Biochemist: The target is a globin from Croceicoccus naphthovorans: MTTVREPTTPYEALGGADTFRRIVDRFYDLMDSEPRFAELRAMHAADLAPMREALASFLGGWAGGPRDWFEANPGRCMFSVHGEFPIDATTAGQWADAMKQAISEADMPSADLAAQLSQRLTAMARAMGAN

The starting design is an 83-residue minibinder: SRERRRRRLENELRFFEAYLEFQMETPAFRRRFPDSHPIVRRFRRLLRELRRYIEEGRLEEAREVLREIKEVFEELSRRIQEN

Folding the sequences together gives this model.
């Protein structure tokens, strides 16, 4: 039943929903467990489960996957899933570092697209912290 | 405040620029939606207009352009999902 075809989106090329869930779960595991991410962790509620779901859905849609997050959150800022917490240079750097590590560990089919994903997400996070 | 509104618009600009650039990293996407495609040309034009209005401090005009960008984003997203 499954038809093999060339991926049309980065989402598909990176491995789809399973890949984005792995990245996001690792991202939050790092944030929850490592002291170097403590300031970023303190900005989040005690239960991270809603954030894991929301971020995986957002990133998947951003990469060209299902639009569930955008349909549920019309017109909202792309980082509103993290609430309206202020991002400064410190927490933005922690976000970028945790995300970069999570992506590097995800064993994705396309190393080039994984590097592009990491570069773009970390650059966006750092720019937000600088403003 | 005016500064908060400007920063928000800048973040939105970065989001949509990164979105389009990332899609373009996929060869099949580029074949379906090349730079010459009307929706891509419109998307890029609006991104340039948004950047210009932000730089000029014309935040009300920037917000209107952002509204158009969101409409194009939604249309492109729908076309991507259609087979």

Where do they meet?

Structural biologist: The binder's first helix lies against a largely hydrophobic target surface around Pro10, Trp62 and Met124. The following loop and second helix meet the target's N-terminal stretch, while the fourth helix passes target Arg67. All structures and binding outcomes here are computed rather than measured, and may be mistaken.

Biochemist: In the first helix, Tyr19 rests on target Trp62, while Gln23 hydrogen-bonds to that residue's backbone and touches target Pro10. What is your best estimate for Y19H/Q23R?

Structural biologist: Much weaker binding, by this estimate. His19 adds a hydrogen bond to the target's Trp62 backbone, but Arg23 loses its own and only grazes the surface. Arginine may fit poorly, though neither mutation is isolated.

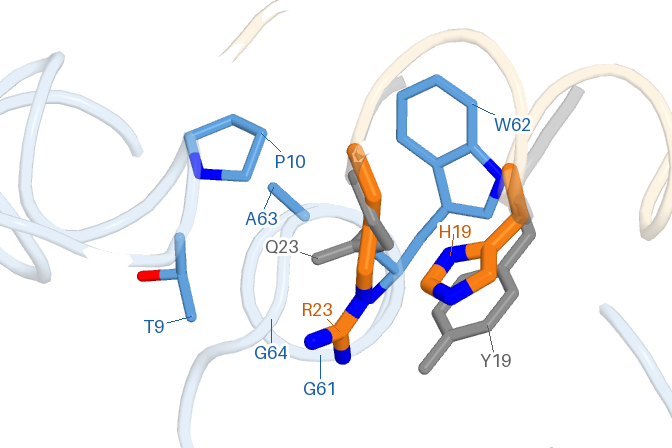
Y19H/Q23R near target Pro10 and Trp62, with old side chains gray, new ones orange and target residues blue. Dashes in these pictures mark polar contacts in a single prediction; a bond that most other predictions lack is treated as absent in the text.

Biochemist: First-helix Phe15 contacts target Phe58, Trp62 and Phe70, and fourth-helix Glu74 pairs with target Arg67. What would you expect from F15Y/E74Q?

Structural biologist: Expect weaker binding. Tyr15 trades target Phe70 for Phe79, and neutral Gln74 gives up the salt bridge. Either could cost something.

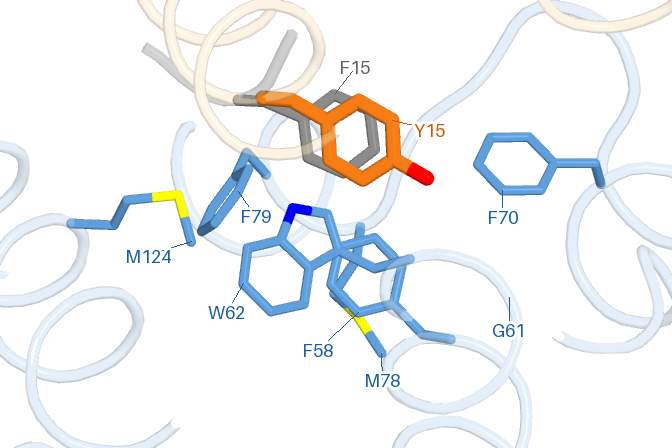
F15Y among target Phe58, Trp62, Phe70 and Phe79.

Biochemist: Binder Phe22, beside Gln23, nestles among target Pro10, Trp62, Leu117 and Arg120. Assess whether F22D/Q23N damages binding.

Structural biologist: It does; predicted binding suffers badly. This candidate cannot be placed reliably on the target, plausibly because a charge replaces a ring in a hydrophobic pocket.

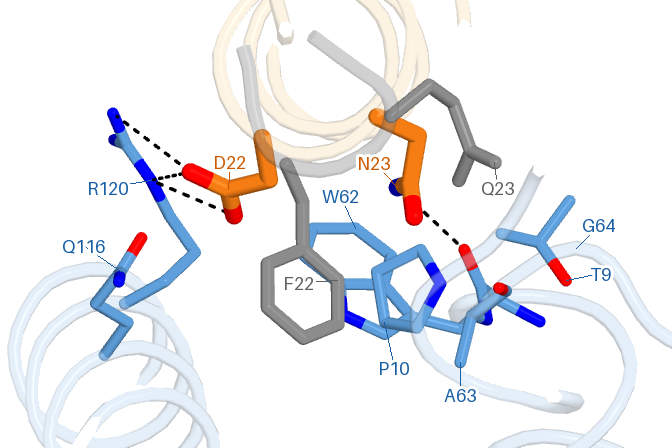
F22D/Q23N with target Pro10, Trp62 and Arg120.

Biochemist: Binder Tyr19 leans on target Trp62, and loop residue Thr26 on target Thr8 and Thr9. Is binding preserved, improved or reduced following Y19Q/T26I?

Structural biologist: Greatly improved, in the prediction, so this becomes the parent, the design that further mutations build on. Gln19 still touches target Trp62 and hydrogen-bonds to its backbone in place of binder Gln23. Ile26 additionally reaches target Pro10 and Leu113, which probably suit its hydrophobic side chain. I cannot divide the credit.

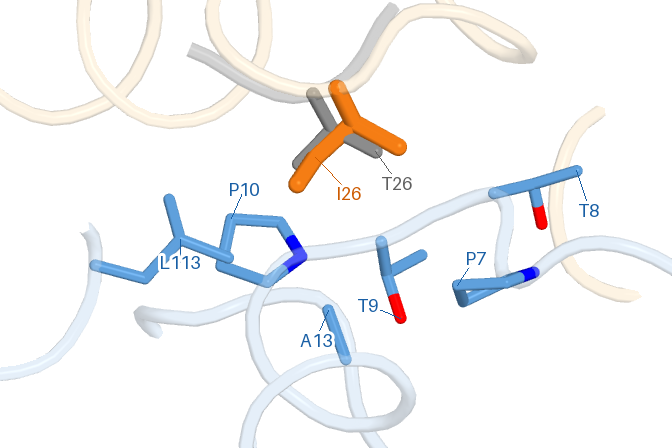
T26I beside target Thr8, Thr9, Pro10 and Leu113.

Biochemist: Binder Phe15 sits in the aromatic cluster, and first-helix Glu25 hydrogen-bonds to target Gln116, near Asp112. Does F15Y/E25R strengthen, weaken or preserve binding?

Structural biologist: Weakens it sharply, by this estimate. Tyr15 retains aromatic contacts, but Arg25 loses the hydrogen bond and approaches target Arg120, suggesting charge repulsion.

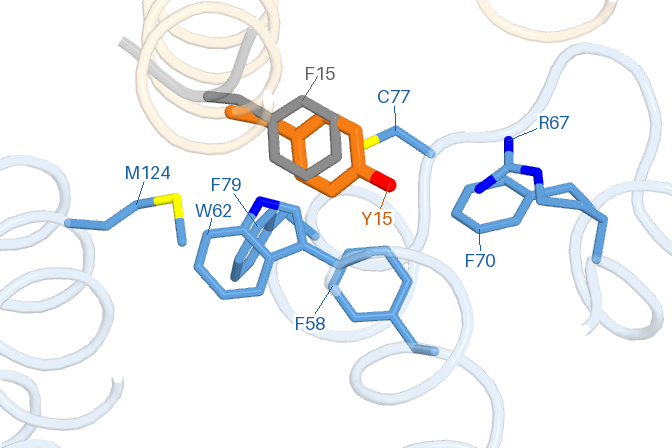
F15Y with target Phe58, Trp62, Phe70 and Phe79.

Biochemist: Second-helix Ala28 touches target Glu6 and Thr8, and fourth-helix Ser77 touches target Arg67. What should I expect of A28S/S77T?

Structural biologist: Expect roughly unchanged binding, so the parent stays. Ser28 exchanges the target Thr8 contact for a hydrogen bond to the Pro7 backbone, while Thr77 keeps target Arg67. Both positions seem to tolerate modest changes.

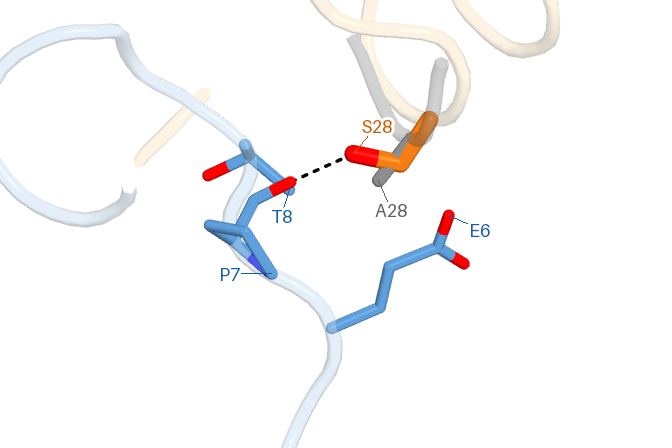
A28S beside target Glu6, Pro7 and Thr8.

Biochemist: First-helix Arg7 meets target Asn131, and Glu25 engages target Gln116. Does R7N/E25N damage binding?

Structural biologist: It does, as modelled. Both asparagines keep those partners, though binder Ser77 slips off target Arg67. The contacts offer no clear explanation.

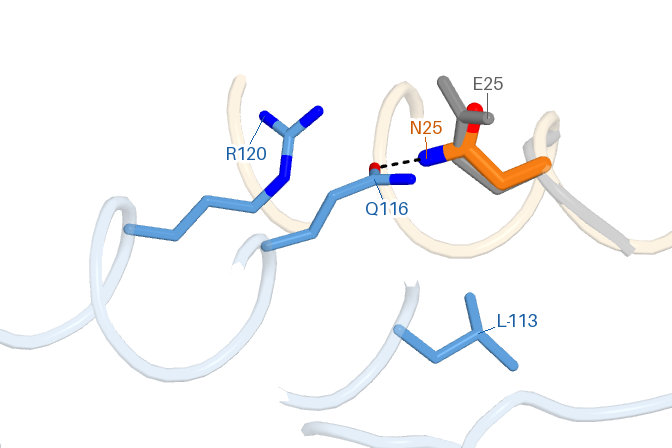
E25N near target Leu113, Gln116 and Arg120.

Biochemist: Binder Ile26 spans target Thr8 through Pro10 and Leu113, while terminal Asn83 skims target Thr8. Is binding preserved, improved or reduced with I26Q/N83S?

Structural biologist: Predicted binding is greatly reduced. Gln26 loses target Leu113, and Ser83 makes no lasting contact. Since Asn83 touched so little, I suspect the polar replacement at 26.

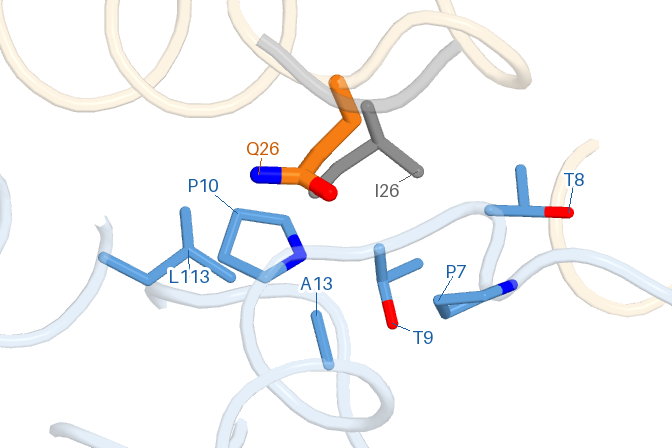
I26Q near target Thr8, Pro10 and Leu113.

Biochemist: Binder Phe15 also touches target Cys77 and Met78, and fourth-helix Gln81 brushes target Gly64 and Gly65. Your estimate for F15Y/Q81D?

Structural biologist: Binding weakens, by this estimate. Asp81 gains a salt bridge to target Arg67, but Tyr15 loses target Cys77 and Met78. Tyrosine has now fared poorly alongside three different mutations, suggesting its hydroxyl is unwelcome, though it never appears alone.

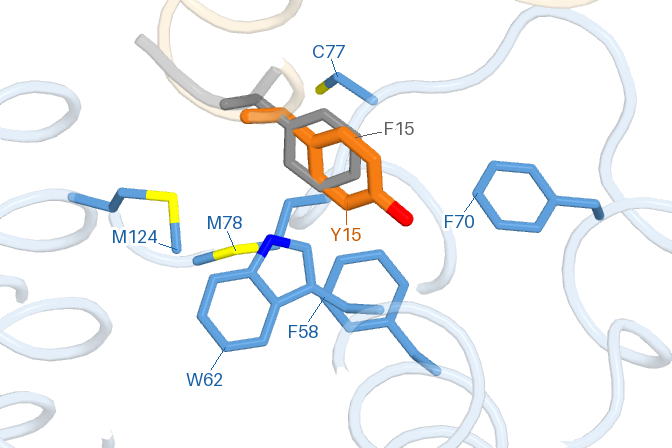
F15Y with target Trp62, Phe70, Cys77 and Met78.

Biochemist: Binder Phe15 and Phe22 both press on target Trp62. What would you expect from F15W/F22W?

Structural biologist: Expect much weaker binding. Trp15 reaches target Leu59, Leu121 and Met128, and Trp22 hydrogen-bonds to target Gln116, but binder Ala18, Glu25 and Ile26 all lose contacts. The larger rings may wedge their neighbours away.

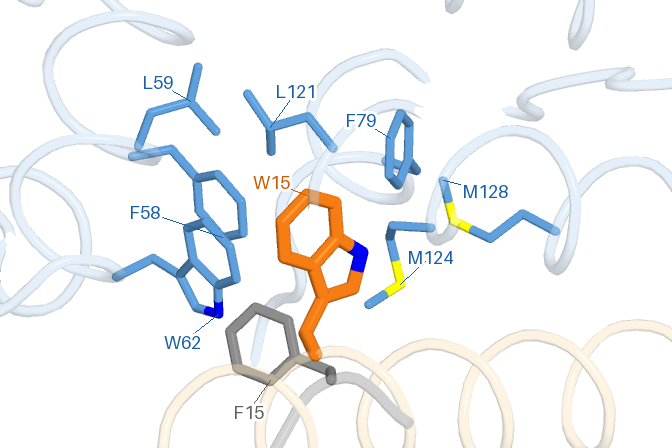
F15W among target Leu59, Trp62, Leu121 and Met128.

Biochemist: Binder Phe22 fills its pocket, which in this parent includes target Leu14, and second-helix Arg31 pairs with target Glu6. Assess whether F22M/R31H harms binding.

Structural biologist: It does, severely, in the prediction. Met22 gains target Leu113 but loses Leu14 and Gln116. The binder also loses the salt bridge at 31 and Gln19's hydrogen bond, so packing and polar losses may both matter.

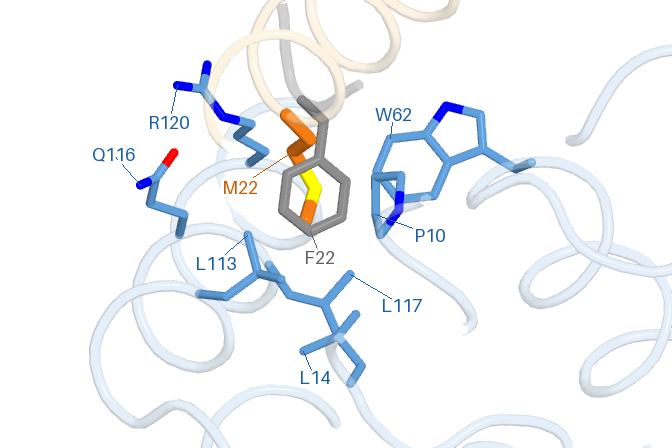
F22M among target Pro10, Leu14, Trp62 and Leu117.

Biochemist: Binder Arg7 rests on target Asn131, and Glu21 grazes target Arg120. Does R7E/E21P preserve, improve or reduce binding?

Structural biologist: Reduces it, as computed. Glu7 hardly reaches target Asn131, and binder Phe22 loses target Leu14. Proline lacks a backbone hydrogen-bond donor and may distort the first helix.

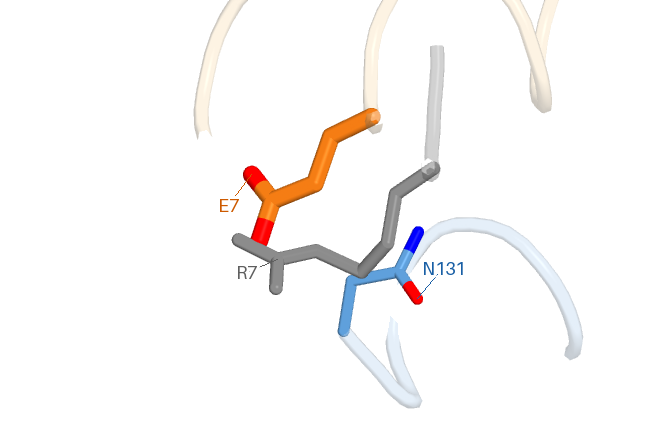
R7E beside target Asn131.

Biochemist: First-helix Ala18 touches target Met124, and Gln23 now hydrogen-bonds to the target's Thr8 backbone. What is your estimate for A18I/Q23E?

Structural biologist: Far weaker binding, by this estimate. Ile18 adds target Trp62 and Arg120, but Glu23 loses the hydrogen bond and binder Glu74 its salt bridge. Extra bulk may shift the binder, and glutamate's side chain cannot donate a hydrogen bond.

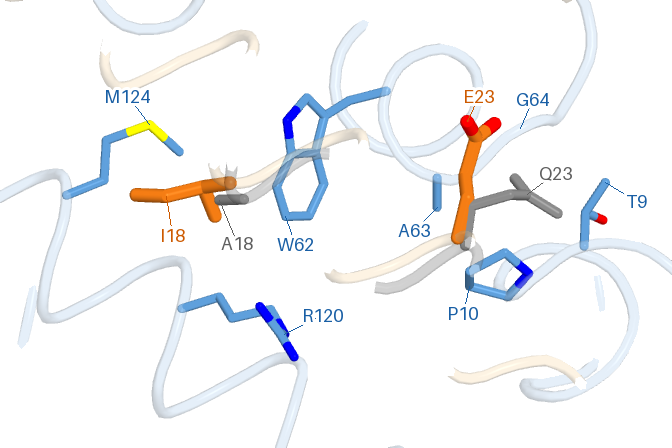
A18I/Q23E near target Pro10, Trp62, Arg120 and Met124.

Biochemist: With binder Glu21 skimming target Arg120 and Ile26 against target Pro10 and Leu113, what would E21A/I26M do?

Structural biologist: Expect weaker binding. Ala21 remains marginal, while Met26 adds target Pro7 and Ala13. Perhaps flexible methionine costs more to immobilize, or the charge at 21 matters.

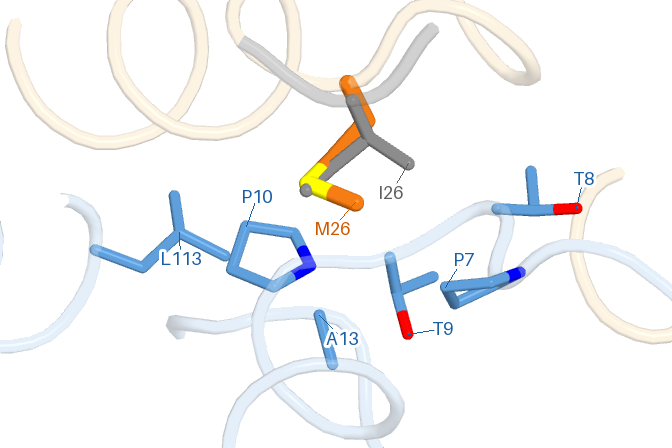
I26M near target Pro7, Pro10, Ala13 and Leu113.

Biochemist: Binder Ala18 meets target Met124, and Glu74 pairs with target Arg67. Does A18F/E74D damage binding?

Structural biologist: It does; predicted binding suffers. Asp74 keeps the salt bridge and Phe18 adds target Ala123, so contacts alone do not explain it. Both enlargements at 18 accompany setbacks, hinting at limited room.

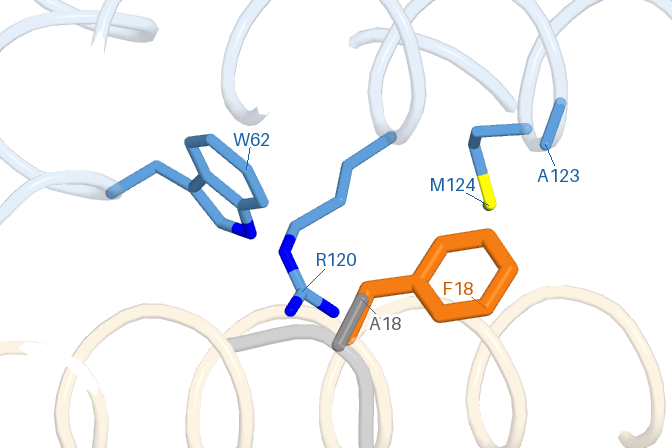
A18F beside target Ala123 and Met124.

Biochemist: In the fourth helix, Glu64 has no stable target partner, and Phe73 lies against target Arg67. Is binding preserved, improved or reduced following E64R/F73I?

Structural biologist: Improved, in the prediction, making this the new parent. Arg64 also lacks a partner, and Ile73 only brushes target Arg67. However, binder Phe15 trades target Phe70 for Met124 and gains a backbone hydrogen bond to Trp62, while binder Ile80 reaches target Thr9. The binder may settle better, through either mutation.

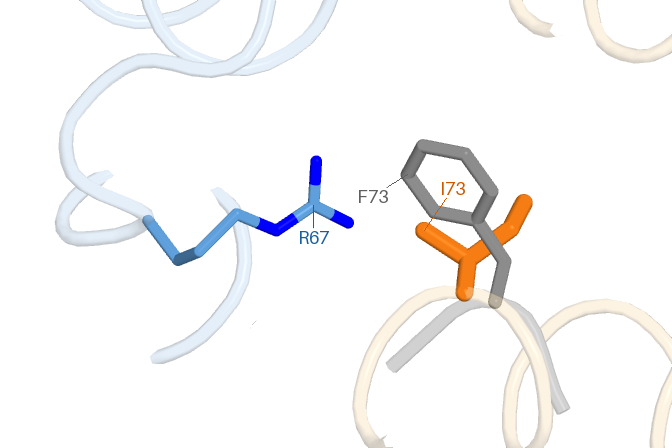
F73I beside target Arg67.

Biochemist: Binder Glu21 now forms a salt bridge with target Arg120, and second-helix Phe29 touches target Thr8. Your best estimate for E21Y/F29M?

Structural biologist: Binding weakens greatly, by this estimate. Both replacements make only glancing contact, binder Phe22 loses target Leu14, and binder Gln23 switches partners. The disturbance seems to spread beyond the mutated positions.

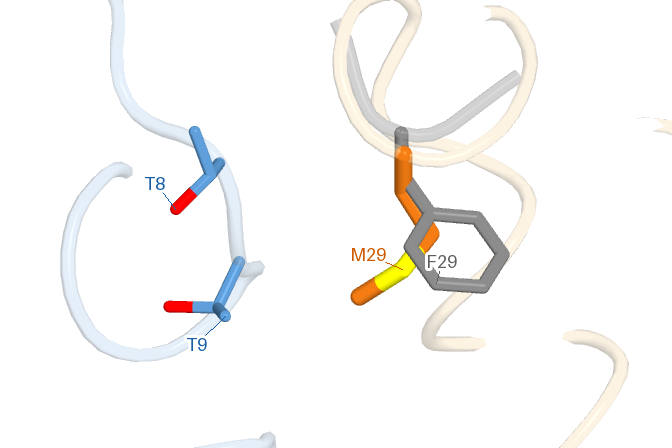
F29M near target Thr8 and Thr9.

Biochemist: First-helix Arg8 makes no lasting target contact, while Glu21 holds that salt bridge. What would you expect from R8K/E21Q?

Structural biologist: Expect about the same binding, so the parent stands. Lys8 stays unengaged, and Gln21 hydrogen-bonds to target Arg120, apparently an adequate substitute for the charge pair.

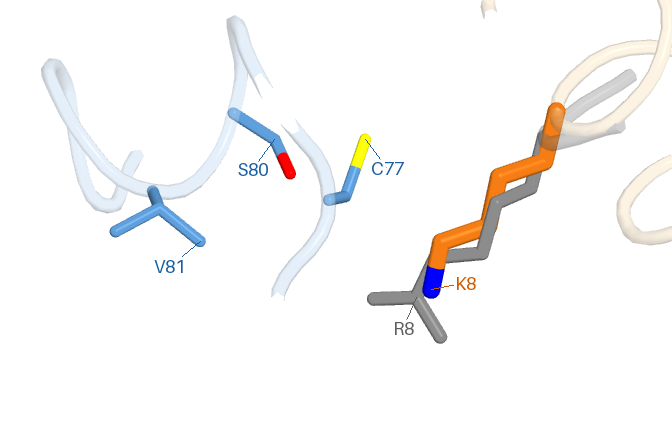
R8K with target Cys77, Ser80 and Val81.

Biochemist: Binder Phe22 sits among target Pro10, Leu14, Trp62 and Leu117, and Ala28 touches target Glu6. Assess whether F22Y/A28V damages binding.

Structural biologist: It does; predicted binding falls steeply, and no trustworthy bound arrangement emerges. A buried hydroxyl at 22 or crowding at 28 could be responsible.

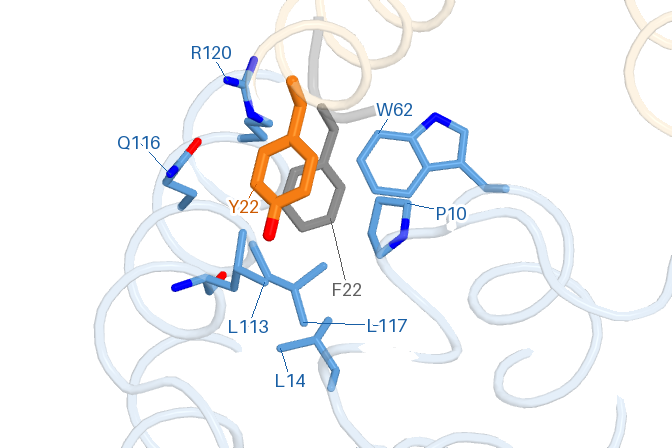
F22Y laid onto the parent's pose, among target Pro10, Leu14, Trp62 and Leu117.

Biochemist: Which candidate is best overall?

Structural biologist: The one carrying Y19Q/T26I/E64R/F73I, with a confidently modelled interface and predicted binding far better than the start: SRERRRRRLENELRFFEAQLEFQMEIPAFRRRFPDSHPIVRRFRRLLRELRRYIEEGRLEEARRVLREIKEVIEELSRRIQEN

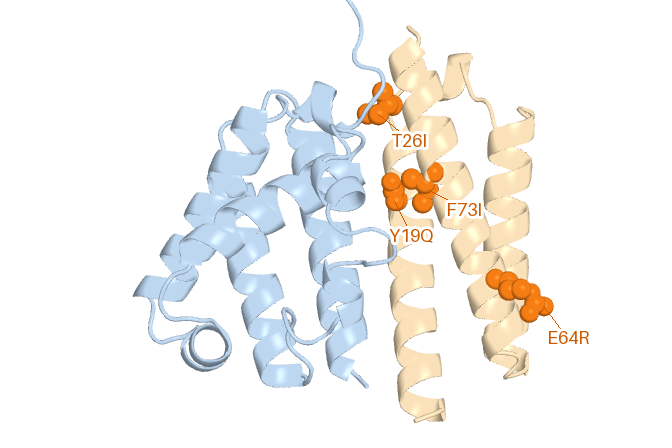
The final complex, with the target pale blue, the binder pale orange and the mutated side chains as orange spheres.

Biochemist: What does this target want from a binder?

Structural biologist: The predictions favor a hydrophobic centre of binder Phe15, Phe22 and Ile26, with a small residue at 18. Around it, they favor glutamines at 19 and 23 bonding to the target backbone, Glu25 meeting target Gln116, and glutamate or glutamine at 21 facing target Arg120. Binder Arg31 and Glu74 complement target Glu6 and Arg67, and binder Arg64 and Ile73 are favored as a pair.

They argue against replacing either central phenylalanine, even with another aromatic, and against bulk at 18, proline at 21, charge at 23, arginine at 25 or a polar residue at 26. Because the mutations come in pairs, these single-position preferences remain inferences.